Q: What chemical problem does this site on the DUF3850 domain-containing protein from Providencia pose for a nanobody?

The target sequence: MGDIHELKCLAEHFNAALNEGKKAEFRRNDRDFKVGDVMVLSKVIERQSSLLPSNERFFSGYEKTGRKLICLILNVTKVNDVYIELNSLPEFVMISFRIVYVEDNYDT

The starting nanobody: QVQLVESGGGLVQPGGSLRLSCAASGFRSKIIIVGWYRQAPGKQRELVARFLSNGDTFYADSVKGRFTISGDNAKNTVYLQMNSLKPEDTAVYYCNALLDPGGSGFKITWYWGQGTQVTVSS

The two are predicted to dock like this:
Amino acid sequence: MGDIHELKCLAEHFNAALNEGKKAEFRRNDRDFKVGDVMVLSKVIERQSSLLPSNERFFSGYEKTGRKLICLILNVTKVNDVYIELNSLPEFVMISFRIVYVEDNYDT
Amino acid sequence: QVQLVESGGGLVQPGGSLRLSCAASGFRSKIIIVGWYRQAPGKQRELVARFLSNGDTFYADSVKGRFTISGDNAKNTVYLQMNSLKPEDTAVYYCNALLDPGGSGFKITWYWGQGTQVTVSS
């Protein structure tokens, strides 16, 4: 039995997983992701704080769409183990997964 | 409240068959993952079989070809057909499910049954 990890997933990546055959997520290793764990990808859209005349973009959070992908984790690769030049960066993982259920309900 | 109730366990001779049932109730949404685990005395609980809502199944190597998991969505019931039983299949068998019980928001967690004893002995 595995842990349940809920992650925000930008709409582009969410749609790629659902419709375009994307089977992996690149993430910070900020929790103990293991084979057999459940990963919930919650579809979100970046909120823009204002209409600016410049090219500068101001990040102000995420808006939840209520859509989720329920996934099983099939493999976890520690990216920093593959490329030692990344040792000065935070630890990253490539999480290989399979979608087992699509939830279309709105978030609370 | 969500309940998983196993039935169908018992005593059977080697080479015999049993069918376990797991009846699920107390929730409003679909079961996302359902499976059977077993635990023999002094051993760790192990996954036996799993049925995923996308249609995929999984079987532990020790039971492949002998056990079949199936479901009846109309009855919210999952079955484990166990054929060609061996003494090493002796264990308490637990039903387990990942589901959203309903109410406000989407919130999944794991639920467990109480277990049913299977004993394979001559």

A: The site is mostly strands, with hydrophobic side chains lying among charged ones and backbone groups. A binder has to cover the greasy parts without leaving buried polar groups unpaired. Residues are numbered sequentially along each chain, not by an antibody scheme. Every structure here, and every gain, loss or lack of change, is computed rather than measured.

Q: True or false: I32L, L52A and F58L together would cost the binder some binding.

A: False; binding is predicted to improve, and this candidate becomes the best design so far. In CDR2, Phe58 has no steady contact, whereas Leu58 rests against the target's Val35, Leu72 and Leu74, an aliphatic patch that plausibly suits leucine. Leu32 keeps target Tyr101 but gives up Ile70, and Ala52 keeps target Val100 but gives up Leu72. The binder shifts, bringing its Ile33 onto target Val100 and its Arg50 to target Gly36 and Leu72, while its Ser53 loses a hydrogen bond. No single substitution can take the credit.

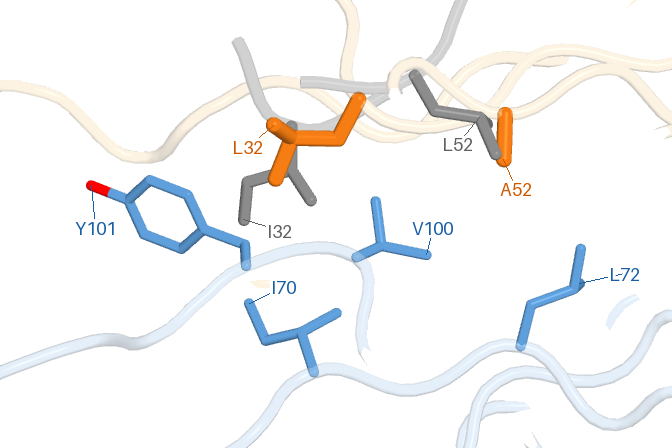
I32L and L52A, with old side chains gray, new ones orange, and target Ile70, Leu72, Val100 and Tyr101 blue. In every panel, a dashed line is a polar contact in that particular model; the text follows the consensus of the predictions, so the two can differ.

Q: Explain what L98R does to binding.

A: It severely impairs predicted binding. Leu98 in CDR3 sits against target Val38, and with arginine the binder has no reliable placement. The likely cost is burying a charge against a hydrophobic strand.

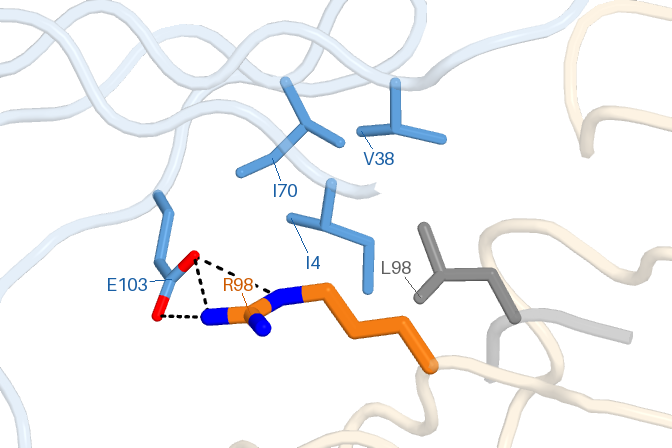
L98R with target Ile4, Val38, Ile70 and Glu103.

Q: I'm thinking about L32W with N54S. Worth it?

A: Not for binding; little change is expected. Trp32 extends beyond target Tyr101 to Ile70 and Val100, but Ser54 loses the hydrogen bond from Asn54 to the target's Ile99 backbone. The effects may cancel, and neither substitution is kept.

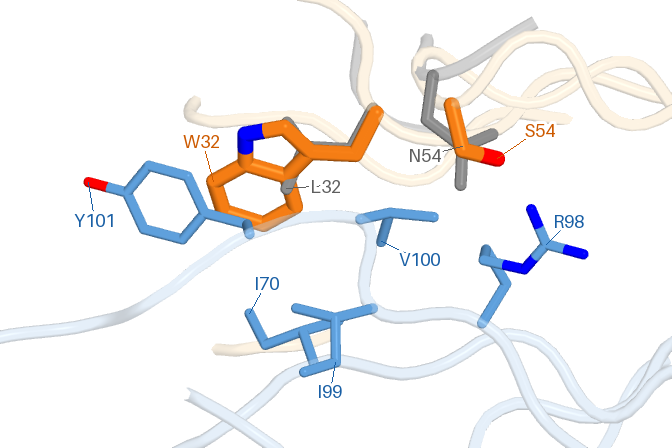
L32W and N54S with target Ile70, Ile99, Val100 and Tyr101.

Q: Consider D56N, P101T and I108M. Do they raise, lower or preserve binding?

A: They lower predicted binding sharply, leaving no dependable pose. Beforehand, Asp56 forms a salt bridge with target Arg98, Pro101 touches target Tyr101, and Ile108 covers target Ile4, Val40 and Ile70. Disturbing any of these could contribute.

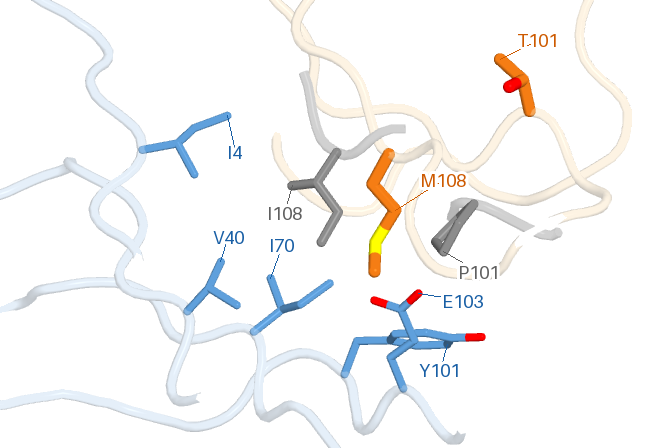
I108M and P101T overlaid on the earlier pose, with target Ile4, Val40, Ile70 and Tyr101.

Q: True or false: I33Y, N54I and I108Y would weaken binding.

A: True, a loss is predicted. Tyr33 trades target Leu72 for Val38, Ile54 pairs its backbone with that of target Val100, and Tyr108 hydrogen-bonds to target Lys68 and Glu103 but leaves Ile70. The binder moves, losing its Asp56 salt bridge and Arg50 hydrogen bond. The new polar contacts apparently fail to repay what is displaced.

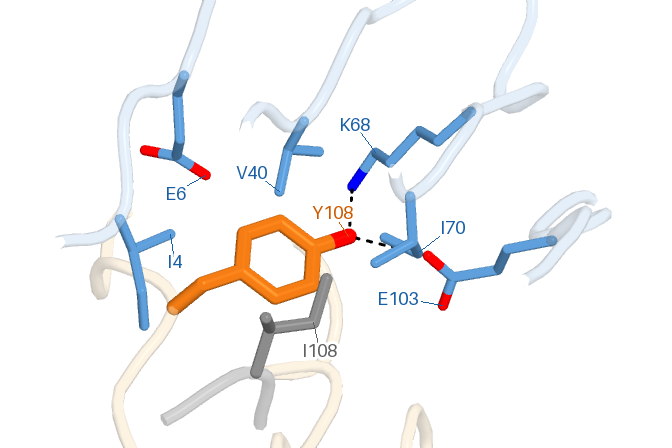
I108Y with target Ile4, Lys68, Ile70 and Glu103.

Q: Explain what L32N, L58W and I108V do.

A: They greatly impair modelled binding, and no clear arrangement emerges. The original residues all make nonpolar contacts: Leu32 with target Tyr101, Leu58 with the aliphatic patch, and Ile108 around target Ile70. Added polarity, excess bulk or shorter reach, respectively, could be responsible.

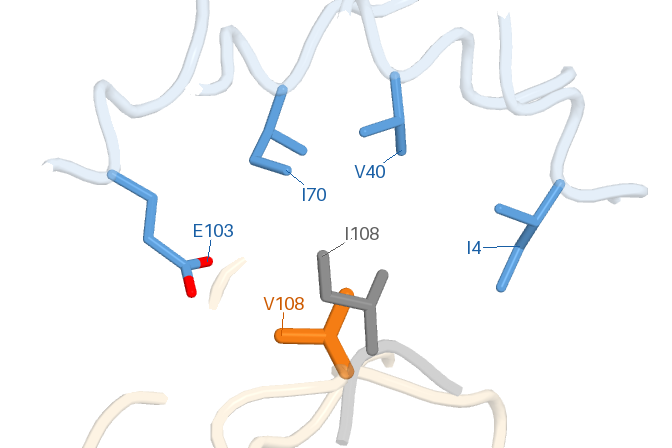
I108V with target Ile4, Val40, Ile70 and Glu103.

Q: Is D100A worth making?

A: Probably, yes. A gain in binding is predicted, and this is now the best design so far. Asp100 in CDR3 hydrogen-bonds to target Tyr101; alanine gives up that bond but still lies against the residue. The binder's Leu32 also gains target Ile70 and Val100. Stripping water from a carboxylate here may cost more than its hydrogen bond returns.

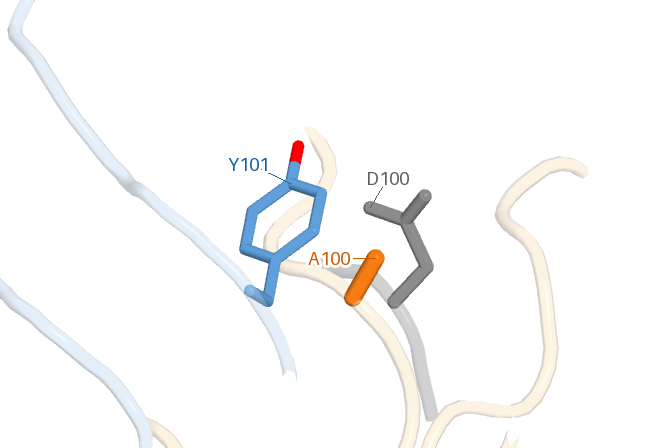
D100A with target Tyr101.

Q: Consider I33K with N54D. Does binding rise, fall or hold?

A: It falls steeply in the prediction, with no trustworthy pose. Ile33 in CDR1 lies on target Leu72 and Val100, probably a poor home for lysine's charge. Aspartate also lacks the side-chain donor that Asn54 may offer the target's Ile99 backbone. The two effects cannot be separated.

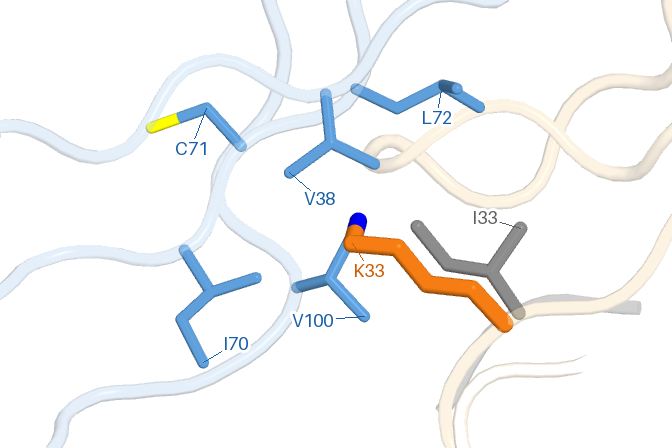
I33K overlaid on the earlier pose, with target Val38, Leu72 and Val100.

Q: True or false: G102H would cost some binding.

A: False; predicted binding is retained. Neither glycine nor histidine at this CDR3 position makes lasting contact with the target, and glycine stays.

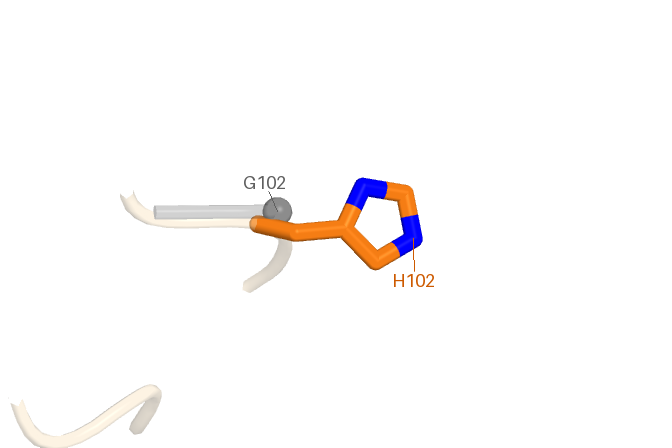
G102H, with no target residue near enough to draw.

Q: Explain the effect of R50A, S53R and L58I.

A: They leave computed binding about the same and are not carried forward. Ala50 loses the hydrogen bond to the target's Gly36 backbone, while Arg53 gains one to the backbone of target Val100, perhaps compensating. Ile58 covers the same patch as leucine.

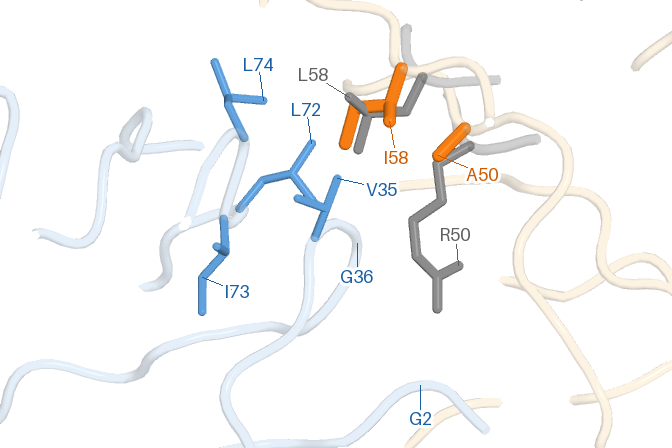
L58I and R50A with target Val35, Gly36, Leu72 and Leu74.

Q: How about R50Y, A100V and P101V? Worth it?

A: Probably not; binding is predicted to fall a long way. Tyr50 exchanges the bond to target Gly36 for contact with Leu72 and Val100, while the binder's Val100 and Val101 both lose hold of target Tyr101. Binder Ile33 also leaves target Leu72, and binder Leu58 leaves target Val35. The larger side chains may be crowding their neighbours out.

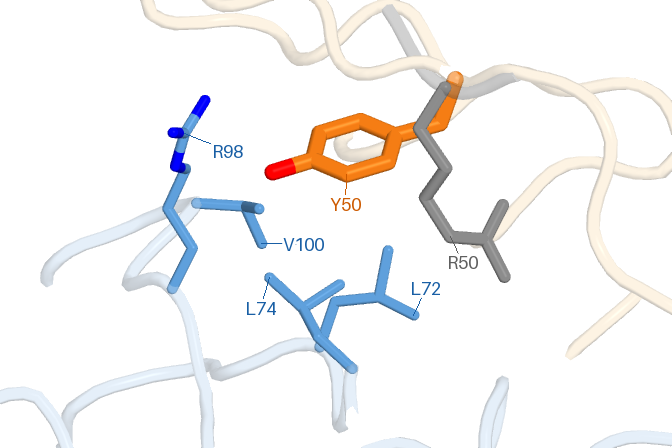
R50Y, with the old binder overlaid on the new pose, beside target Leu72, Leu74, Arg98 and Val100.

Q: Consider D56N with L98R. Is binding raised, lowered or preserved?

A: Greatly lowered, by prediction, and the binder's position is unresolved. Asn56 lacks the charge that pairs with target Arg98, and arginine replaces the leucine on target Val38. L98R is damaging alone, so D56N need not be to blame.

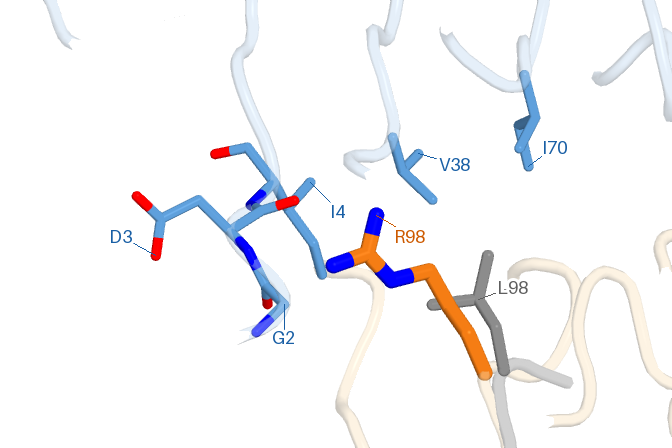
L98R overlaid on the earlier pose, with target Ile4, Val38 and Ile70.

Q: True or false: R50S with N54T would reduce binding.

A: False; the candidate gains predicted binding and becomes the best design so far. Hydrogen bonds to the backbone of target Gly36 and Ile99 disappear, and Ser50 has no steady contact. However, Thr54 settles against target Arg98 and Val100, and the framework's Tyr37 and Leu47 reach target Gly2 and Val35, respectively. Those framework contacts also appear in the candidate containing R50A, suggesting that a small residue 50 lets this face approach.

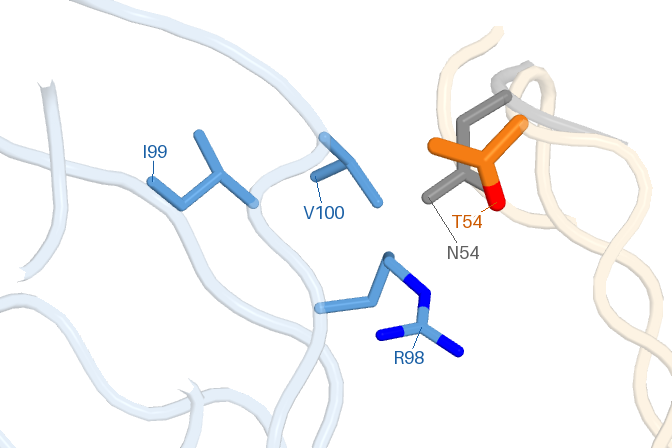
N54T with target Arg98, Ile99 and Val100.

Q: Explain what T109E does.

A: It leaves expected binding essentially unchanged and is not kept. Threonine and glutamate at this CDR3 position both only graze target Ile4, so the charge can probably remain in water.

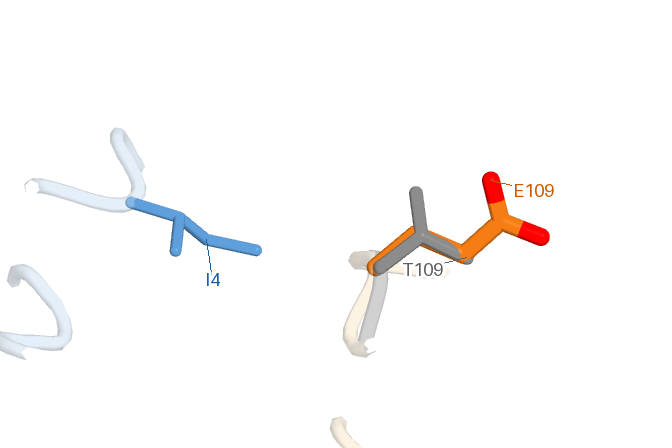
T109E with target Ile4.

Q: Is G102H worthwhile on this newer background?

A: Not for binding; no real change is expected. Residue 102 still finds no steady partner, although binder Pro101 picks up target Ile70. Glycine again stays.

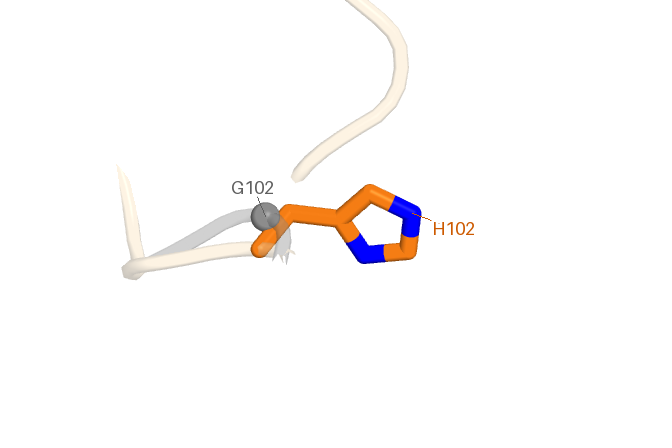
G102H, with no target residue within drawing range.

Q: Consider L58R. Does it raise, lower or preserve binding?

A: It lowers predicted binding markedly. Arg58 keeps target Val35 but loses Leu72 and Leu74, and the framework contacts from Tyr37 and Leu47 go too. As a lone substitution, it is good evidence that this patch prefers a nonpolar partner.

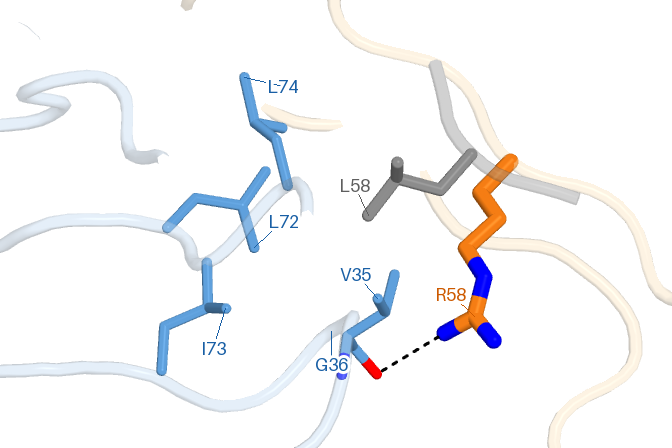
L58R with target Val35, Leu72 and Leu74.

Q: True or false: L32A with L58W would cost binding.

A: True, a large loss is predicted, with no convincing placement. Alanine may be too short to replace Leu32 on target Val100 and Tyr101, and tryptophan too large for the aliphatic patch. Both candidates with Trp58 also alter residue 32, so the cause stays uncertain.

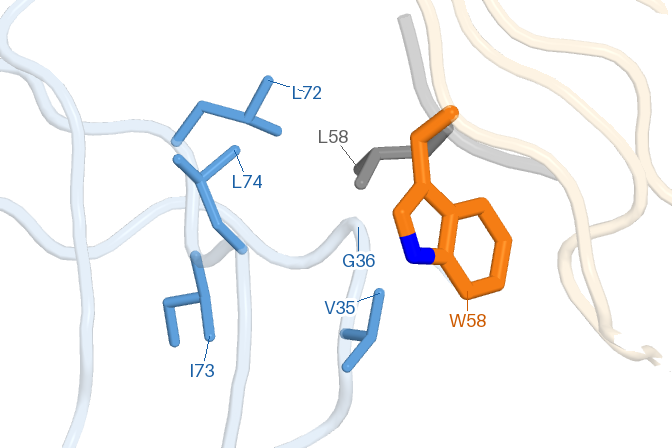
L58W overlaid on the earlier pose, with target Val35, Leu72 and Leu74.

Q: Explain what D56V and P101T do together.

A: They leave modelled binding about level and are not adopted. Val56 still touches target Arg98, without the salt bridge. Thr101 lets go of target Tyr101, while binder Phe106 gains that residue and target Ile70. Neither the salt bridge nor the proline seems indispensable.

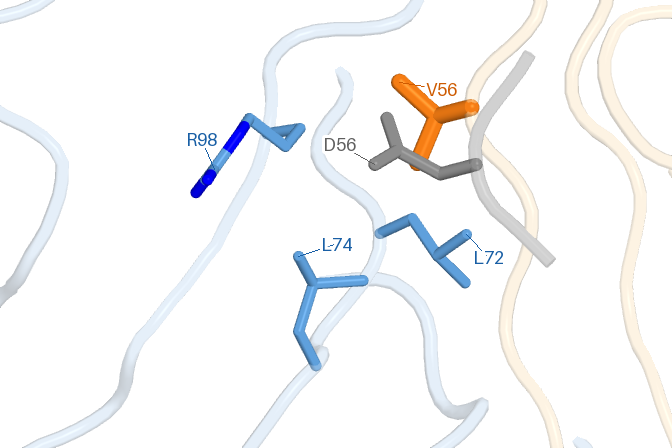
D56V with target Leu72, Leu74 and Arg98.

Q: I'm thinking about I33L, S53K and T54Y. Worth it?

A: Probably not; a steep drop in binding is predicted. Leu33 keeps target Leu72 but loses Val100. Lys53, replacing a serine that only brushes the target, makes no steady contact, and Tyr54 loses threonine's hold on target Arg98 and Val100. Binder Leu32 also leaves target Val100, so uncovering that valine may explain the result.

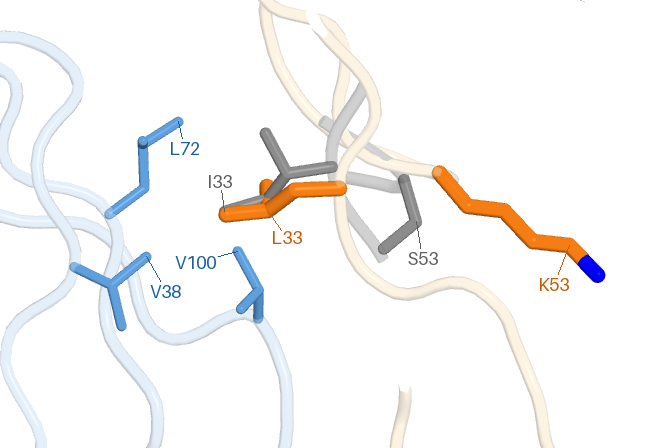
I33L and S53K with target Val38, Leu72 and Val100.

Q: Which design comes out best overall?

A: The one carrying I32L, R50S, L52A, N54T, F58L and D100A. It is predicted to bind far better than the start, with a confidently modelled interface.

Its sequence: QVQLVESGGGLVQPGGSLRLSCAASGFRSKILIVGWYRQAPGKQRELVASFASTGDTLYADSVKGRFTISGDNAKNTVYLQMNSLKPEDTAVYYCNALLAPGGSGFKITWYWGQGTQVTVSS

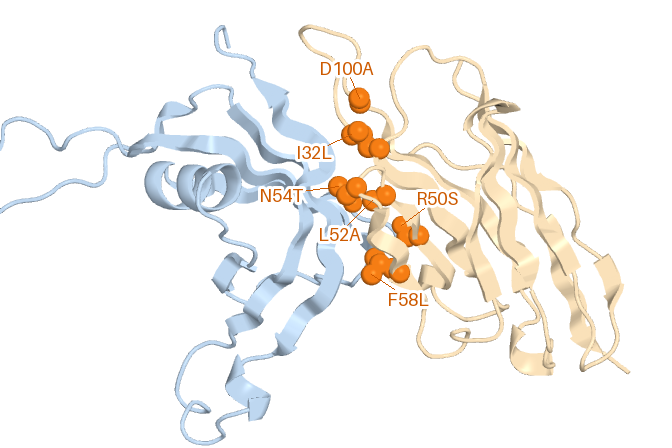
The whole final complex, with the target pale blue, the binder pale orange, and side chains that differ from the start as orange spheres.

Q: So what does this target want from a binder?

A: The predictions favor well-fitted nonpolar side chains. That means leucine or isoleucine at 58 for target Val35, Leu72 and Leu74, and leucine at 98 for target Val38. Binder Leu32, Ile33 and Thr54 surround target Val100, and binder Ile108 covers target Ile70, though the evidence for these comes from combined substitutions. Alanine is favored over aspartate at binder position 100, beside target Tyr101, and a small residue 50 appears to admit framework contacts. Binder Trp110 lies on target Gly2, Ile4 and Val38, but is never varied.

The predictions argue against arginine at 58 or 98 and, less certainly, against charge at 33 or great bulk at 58. Binder positions 102 and 109 seem to offer little. Several hydrogen bonds and even the salt bridge appear expendable, provided the target's hydrophobic strands stay covered.